User: The target is a PRC-barrel domain-containing protein from Pseudomonas boanensis, possibly just one domain of it. The starting design is a 92-residue minibinder.

Target: MARDYTDGRYKVYLGRTAGAPRVGRIDGDEFVRSDSNQLLYRLEGKDVYDMSGEHVGEIMDAGDFAMVVKRSPTSIDCILVFVPE

Starting design: GLRRAIEEFRAFGRRFRVRVSSRTLRRLVRRFERFLREIARRIRRASPEEARFAALEATRYIELFIYHAGRGSVAAAREVVRNLRRLLRRLQ

Modelled complex:
């Protein structure tokens, strides 16, 4: 069962953990916005895109938080972390 | 989870040692196992948040290693071992 991250409020961090820089938030819609309300990313199902339309990664639910991960044939990288407010 | 993935890796390693003649791939399996054991040890003493992230990463590297080594892809298997080593270093 996949959680709908567009339905709720989340802090968004750029990096591997919630110790990384906080870059914005999700607040009840499909967009990650900066503190100045600039659109940074767009959520579509399990996928996250930047505003140029490039794929940033897939959302992986980790229970208390989510990771946006980018996969390659030999690696996994965590690009963003979503933490419920 | 990670425990299940570790069990799968061990089963893979047992089959792999019997069926594969490549010395390079056999050495990569042993290196992966060594790094994986140390990662599992460090996860047990890491903070809950860090342990959860590391467990997800380690599980994925196990899956990737089994896939690439099982197909005989030395270059890709080696890269996965390097990535597991990088994870190990972050847990210090």
């Amino acid at each position: 069962m996949a959680r709908d991250y567009t339905d709720g409020r989340y802090k968004v961090y750029l990096g591997r953990t919630a110790g990384a820089p906080r870059v914005g938030r999700i607040d009840g819609d499909e967009f990650v916005r900066s503190d100045s309300n600039q659109l940074l990313y767009r959520l579509e199902g399990k996928d996250v895109y930047d505003m140029s339309g490039e794929h940033v990664g897939e959302i992986m639910d980790a229970g208390d938080f989510a990771m946006v991960v980018k996969r390659s044939p030999t690696s996994i990288d965590c690009i963003l972390v979503f933490v419920p407010e | 989870g990670l425990r299940r993935a570790i069990e799968e890796f061990r089963a893979f390693g047992r089959r792999f040692r019997v069926r594969v003649s490549s010395r390079t791939l056999r050495r990569l399996v042993r290196r992966f196992e060594r790094f994986l054991r140390e990662i599992a040890r460090r996860i047990r003493r890491a903070s809950p948040e860090e342990a959860r992230f590391a467990a997800l990463e380690a599980t994925r590297y196990i899956e990737l290693f089994i896939y690439h080594a099982g197909r005989g892809s030395v270059a890709a298997a080696r890269e996965v071992v390097r990535n597991l080593r990088r994870l190990l270093r972050r847990l210090q």

What is the site like?

Reply: The target's strands supply nonpolar M60, M67, V69, I76 and V81, alongside R71 and S75. Its loops contribute R16, F65, P73 and T74. The binder meets this surface with helices 3 and 4. All structures and binding outcomes here are computed, not measured.

User: What's the binding outcome of E49A, R60K and V80A together?

Reply: A large predicted reduction. On helix 3, E49 grazes target A18 and R60 lies against target I76; on helix 4, V80 rests on target T74. Alanine at 80 could leave a gap, but the mutant has no reliable pose, so the cause stays open.

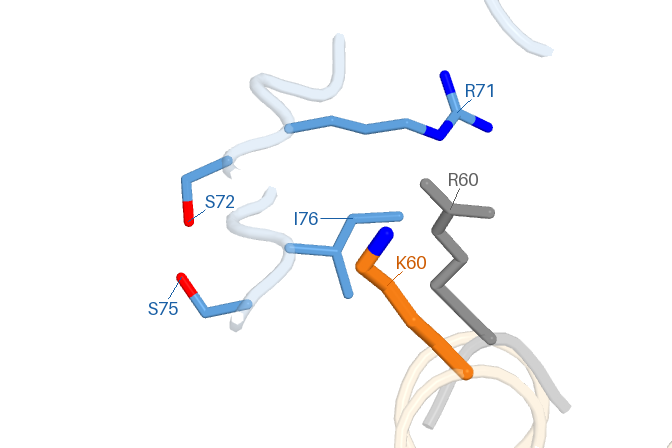
R60K near target R71, S72, S75 and I76, with the old side chain gray, the new one orange and target residues blue. Dashes in these pictures mark polar contacts in a single prediction; some don't hold up in repeat predictions, and the text doesn't count them.

User: Would E49N, R52I, F53N and N83D help or hurt the interaction?

Reply: Hurt, badly, in the prediction. Binder R52 forms a salt bridge with target D64, F53 nestles among target R16, T17, F65 and M67, and N83 hydrogen-bonds to the target's T74 backbone. The mutant cannot be placed with confidence, and any of its substitutions could be responsible.

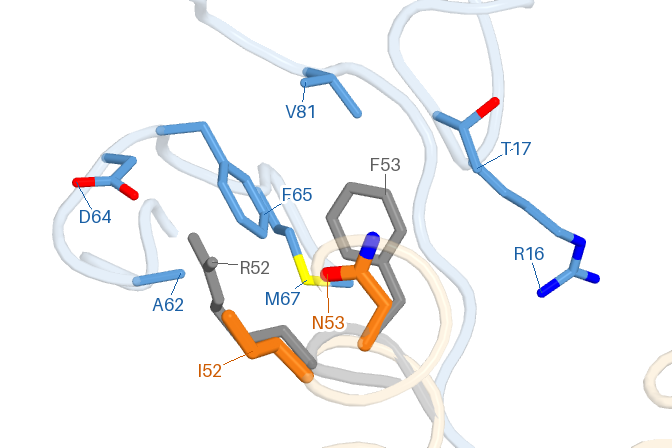
F53N and R52I, laid onto the earlier pose, near target R16, D64, F65 and M67.

User: Should R52F be considered a gain-of-binding variant?

Reply: No, predicted binding is neutral. The helix 3 arginine gives up its salt bridge, while the new ring spreads across target M60, D61, A62, F65 and M67. Binder F53 also reaches target V69 and I76. The extra packing may just offset the lost charge pair. The starting sequence remains the working design.

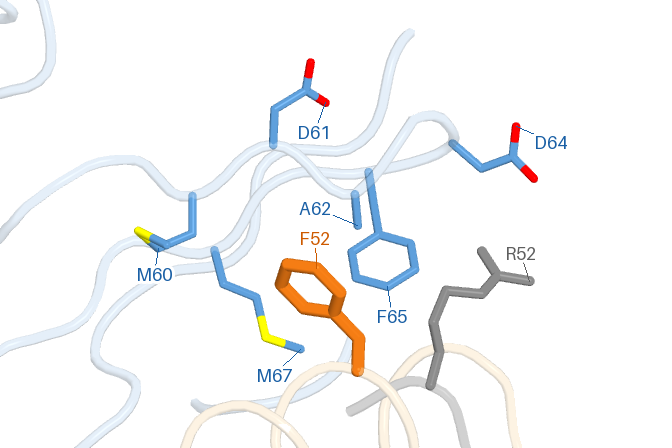
R52F beside target M60, D61, A62, D64, F65 and M67.

User: What's the outcome of F53R?

Reply: A large reduction in modelled binding, with no dependable pose. The helix 3 phenylalanine sits against target F65 and M67, next to target R16. Arginine probably fits poorly, bringing positive charge into a greasy patch that already has an arginine at its edge.

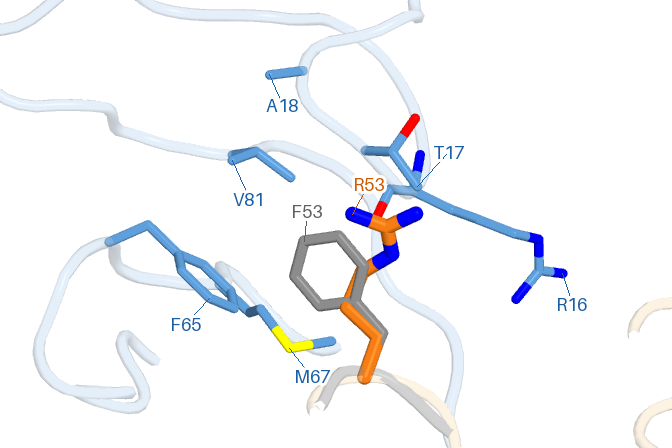
F53R, laid onto the earlier pose, among target R16, T17, F65, M67 and V81.

User: Would N83K help or hurt?

Reply: It is predicted to hurt severely, leaving the binder's placement uncertain. Asparagine's short amide reaches from helix 4 to the backbone of target T74. Lysine is longer and charged, and presumably cannot reproduce that hydrogen bond.

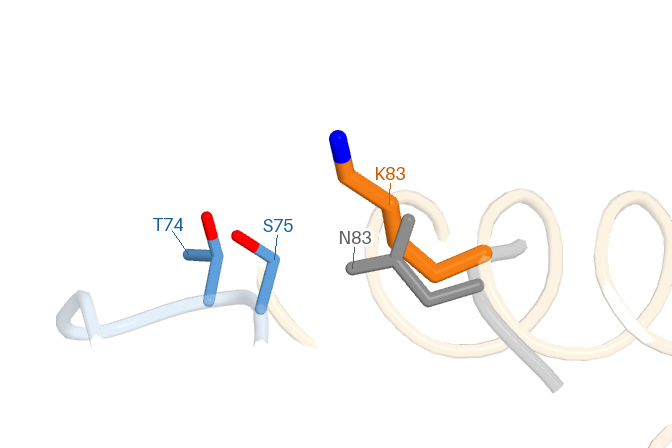
N83K next to target T74 and S75.

User: Is R60H a gain-of-binding variant?

Reply: Yes, it gains predicted binding. Binder R60 lies against target I76 but brings its charge close to target R71. Histidine, mostly neutral, keeps the I76 contact and likely relieves that repulsion. Binder E49 also settles against target T17. The working design now carries R60H.

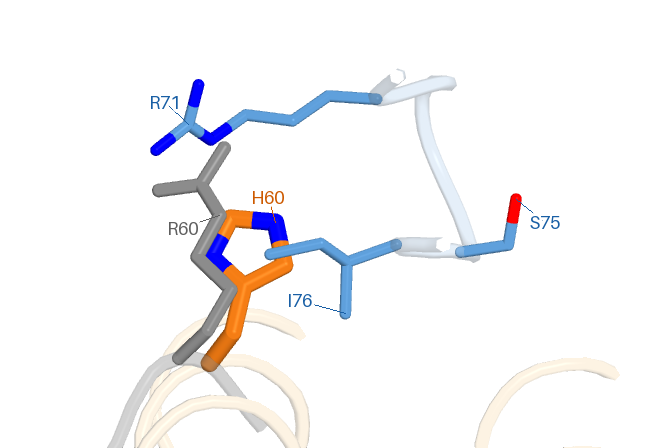
R60H near target R71, S75 and I76.

User: What's the binding outcome of E49S, E50I, L64I and R90L?

Reply: A steep computed reduction. On helix 3, E49 hydrogen-bonds to the target's A18 backbone, E50 brushes target T17, and L64 covers target P73 and T74. On helix 4, R90 lies against target R16. No trustworthy pose emerges, so these losses cannot be weighed separately.

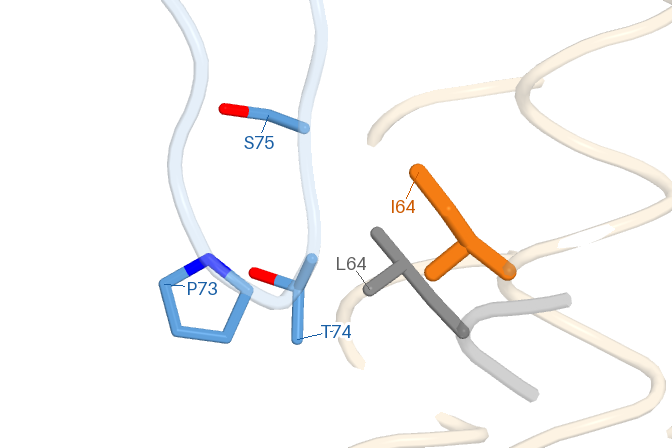
L64I beside target P73, T74 and S75.

User: Would E57F, Y61V, V80Y and R90Y help or hurt?

Reply: Hurt, by a wide predicted margin. On helix 3, E57 and Y61 both touch target I76, and Y61 hydrogen-bonds to its backbone. Valine lacks that reach, while tyrosine at binder position 80 might crowd target T74. With no credible pose, both explanations are guesses.

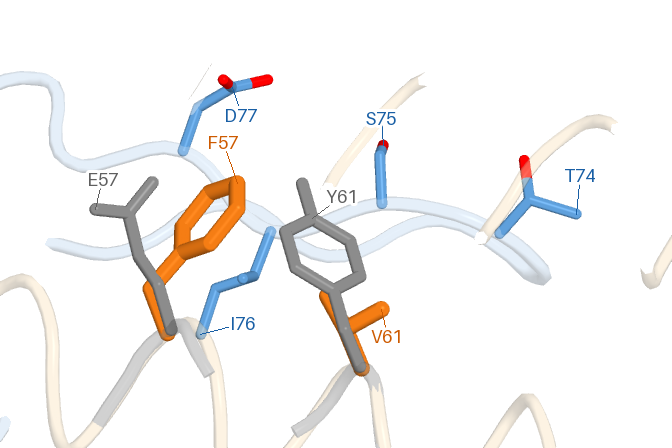
E57F and Y61V, laid onto the earlier pose, near target T74, S75, I76 and D77.

User: Should L64K count as a gain-of-binding variant?

Reply: No, it loses binding in the model. Binder L64 covers target P73 and T74, whereas lysine holds only P73. The hydrogen bond from binder Y61 to target I76 also goes. In this background, the branched leucine seems to seat the loop better.

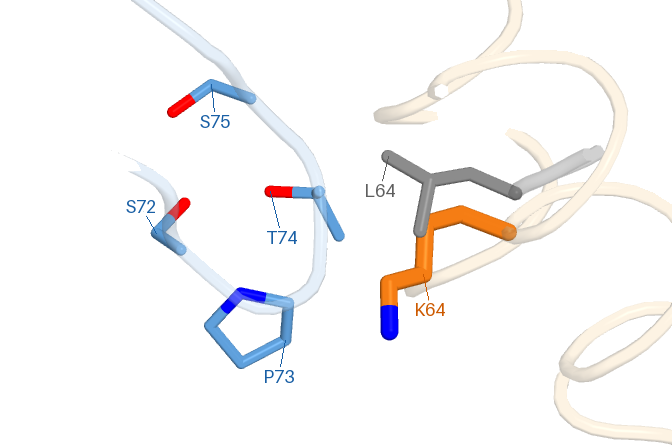
L64K along target S72, P73, T74 and S75.

User: What's the outcome of E49R?

Reply: A predicted improvement. The glutamate, early in helix 3, contacts target T17 and A18. Arginine instead lies against target F65, where its long chain and flat charged tip may suit the aromatic ring. Binder R90 stops pressing against target R16. E49R joins R60H in the working design.

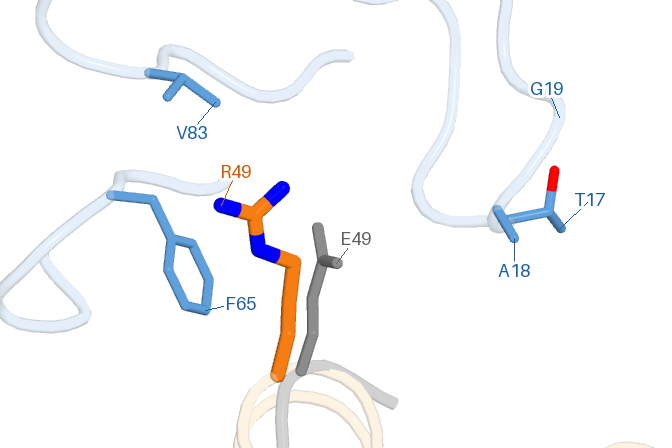
E49R among target T17, A18, G19, F65 and V83.

User: Would L56F, E57D, Y61F and V80I help or hurt?

Reply: These conservative substitutions hurt predicted binding greatly. Binder F56 extends beyond target M60 to M67, V69 and I76, and I80 still meets target T74. However, D57 keeps the salt bridge to target R16 while losing I76, and F61, lacking a hydroxyl, loses the backbone hydrogen bond and only skims the strand. Those losses may outweigh the added contacts, though no substitution is isolated.

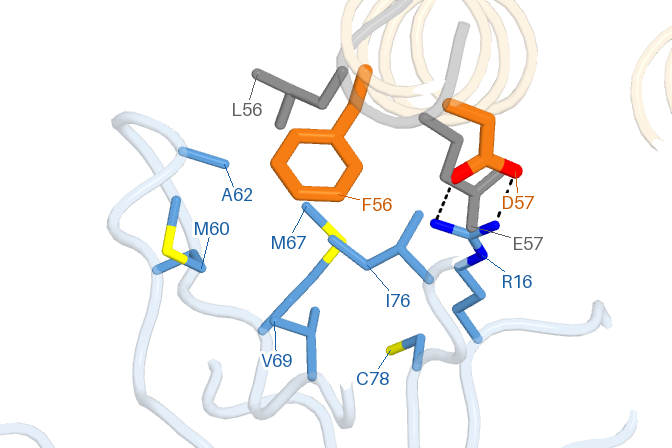
L56F and E57D near target R16, M60, M67, V69 and I76.

User: Do F53N, A76E, L87T and R90S make a gain-of-binding variant?

Reply: No, the modelled loss is large. Binder N53 hydrogen-bonds to the target's R16 backbone and still touches F65 and M67, but loses V81. On helix 4, E76 leans on target T74, T87 loses a faint contact with target R16, and S90 hydrogen-bonds to that arginine. Losing the ring is a plausible cause, consistent with F53R, though unproven here.

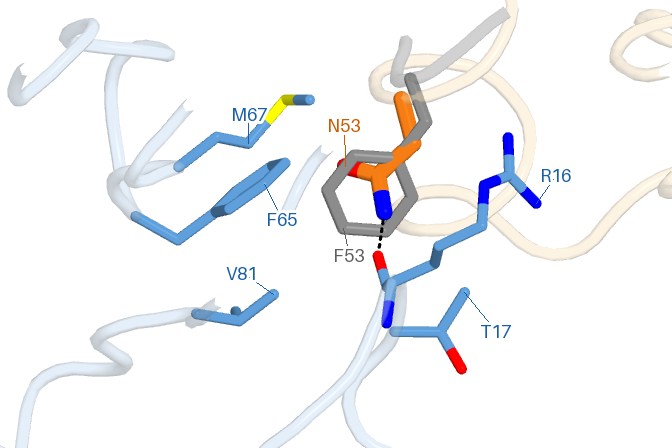
F53N among target R16, T17, F65, M67 and V81.

User: What's the outcome of R52F on the present working design?

Reply: A large predicted reduction. Binder R52 now touches only target F65, and phenylalanine again spans M60, D61, A62, F65 and M67. Binder F53 shifts from target F65 and V81 toward C78, and binder L64 loses target S75. Since R52F is neutral before R60H and E49R, its neighbours evidently matter; the contacts do not explain so steep a drop.

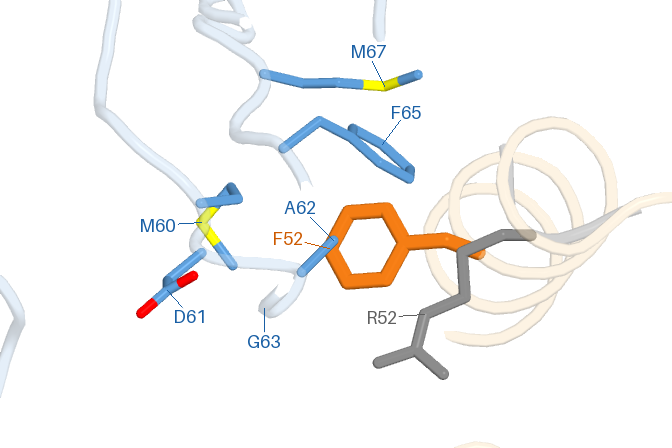
R52F near target M60, D61, A62, G63, F65 and M67.

User: Would R52F with L64K, Y67E and V74F help or hurt?

Reply: Help, according to the prediction. Binder F52 covers the same patch, K64 keeps only target P73, and F53 moves from target F65 and V81 to V69, I76 and D77. Binder E57 loses its salt bridge to target R16. Binder positions 67 on helix 3 and 74 on helix 4 make no lasting target contact before or after. R52F and L64K have each fared poorly alone, so the benefit may depend on the combination, which passes whole into the working design.

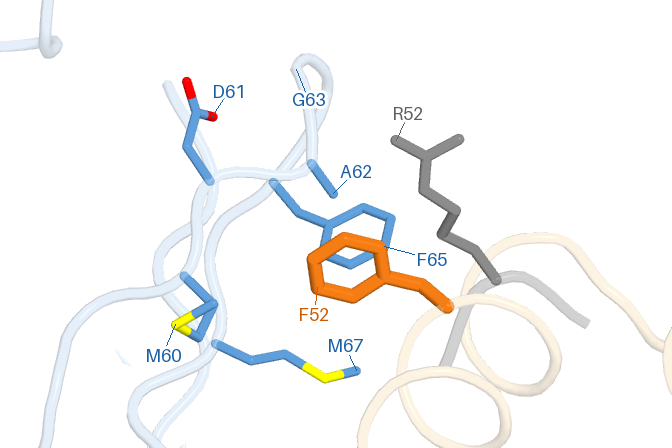
R52F against target M60, D61, A62, G63, F65 and M67.

User: Should V18G, L36A and S47P be considered a gain-of-binding variant?

Reply: Yes, it gains computed binding. These positions lie in the binder's helix 1, helix 2 and a loop, and none holds a target contact in either version. Binder R90 eases off target R16, but the contacts hardly explain the gain; an effect on the binder's own fold is possible. The working design takes all three.

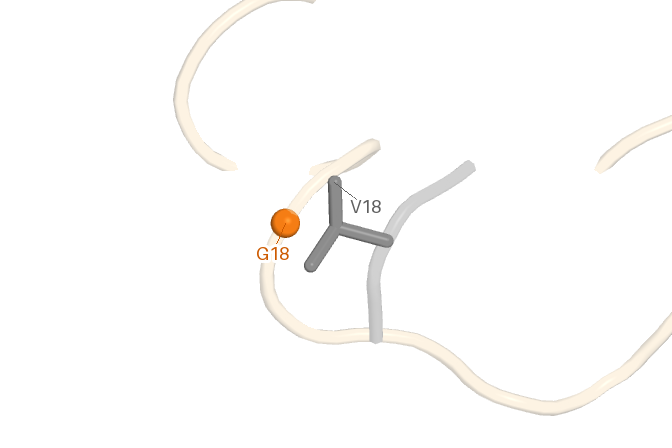
V18G, with no target residue close enough to draw.

User: What's the binding outcome of K64R?

Reply: No meaningful shift is predicted. Lysine and arginine both reach from helix 3 to target P73, probably through their similar hydrocarbon stems. The working design keeps lysine.

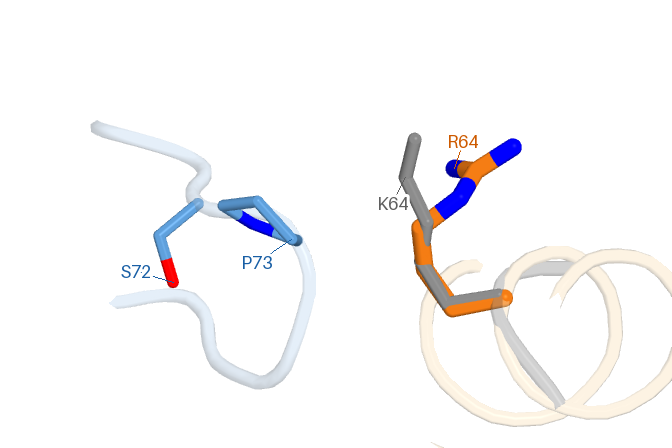
K64R beside target S72 and P73.

User: Would L56N help or hurt?

Reply: Hurt, and heavily, in the model. Both side chains reach from helix 3 to target M60, so the contact itself survives. The likely problem is chemical: a polar amide gives up water to sit against methionine, with no evident hydrogen-bond partner.

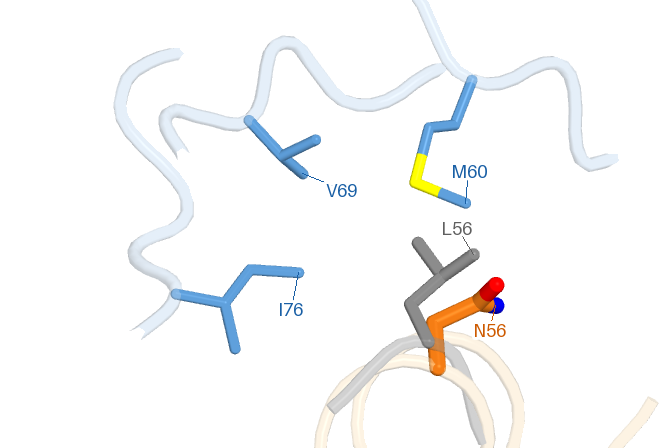
L56N near target M60, V69 and I76.

User: Is H68Y a gain-of-binding variant?

Reply: No, it loses much of its predicted binding. Like histidine, the tyrosine on helix 3 hydrogen-bonds to the target's P73 backbone, and it also lies against that proline. The contacts do not account for the loss, although the longer side chain might displace the helix.

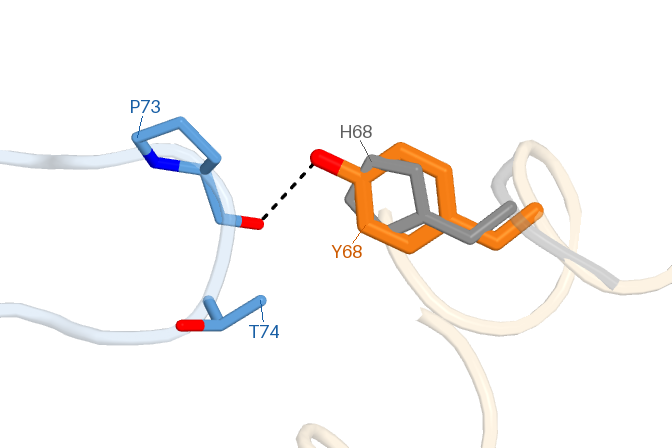
H68Y next to target P73 and T74.

User: Which design comes out best overall?

Reply: The one carrying V18G, L36A, S47P, E49R, R52F, R60H, L64K, Y67E and V74F. Its predicted binding is far better than the starting design's, and its interface is modelled with confidence.

Final design: GLRRAIEEFRAFGRRFRGRVSSRTLRRLVRRFERFAREIARRIRRAPPREAFFAALEATHYIEKFIEHAGRGSFAAAREVVRNLRRLLRRLQ

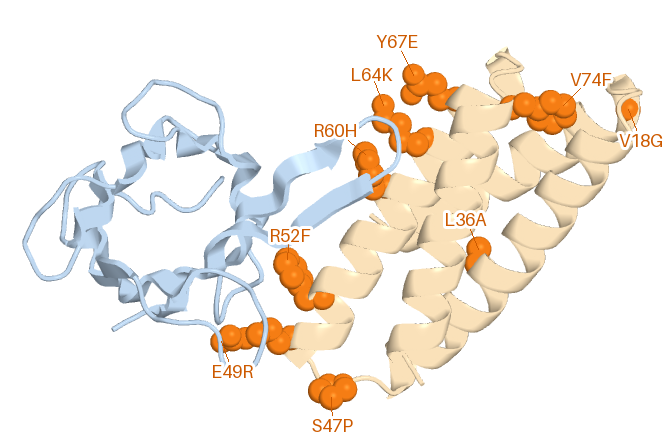
The final complex, with the target pale blue, the binder pale orange and side chains that differ from the start as orange spheres.

User: So what does this target want from a binder?

Reply: The predictions favor nonpolar side chains from helix 3 over the target's M60, M67, V69 and I76: an aromatic ring at binder position 53 and leucine at 56. Arginine at 49 suits target F65. Phenylalanine at 52 extends the covered patch, but is favored only in company with other substitutions.

Near target R71, they favor histidine over arginine at binder position 60; in the final model it hydrogen-bonds to the backbones of target S72 and S75. Binder E57 and Y61 flank target I76, though neither is tested alone. The target's P73 and T74 loop favors compact hydrogen-bonding partners, binder H68 and N83, with E79 and V80 resting against T74. Lysine and arginine serve equally at 64 in the final background.

The predictions argue against arginine and probably other polar residues at binder position 53, asparagine at 56, tyrosine at 68 and lysine at 83. They also caution against judging a substitution by added contacts alone, or assuming it behaves the same in every background.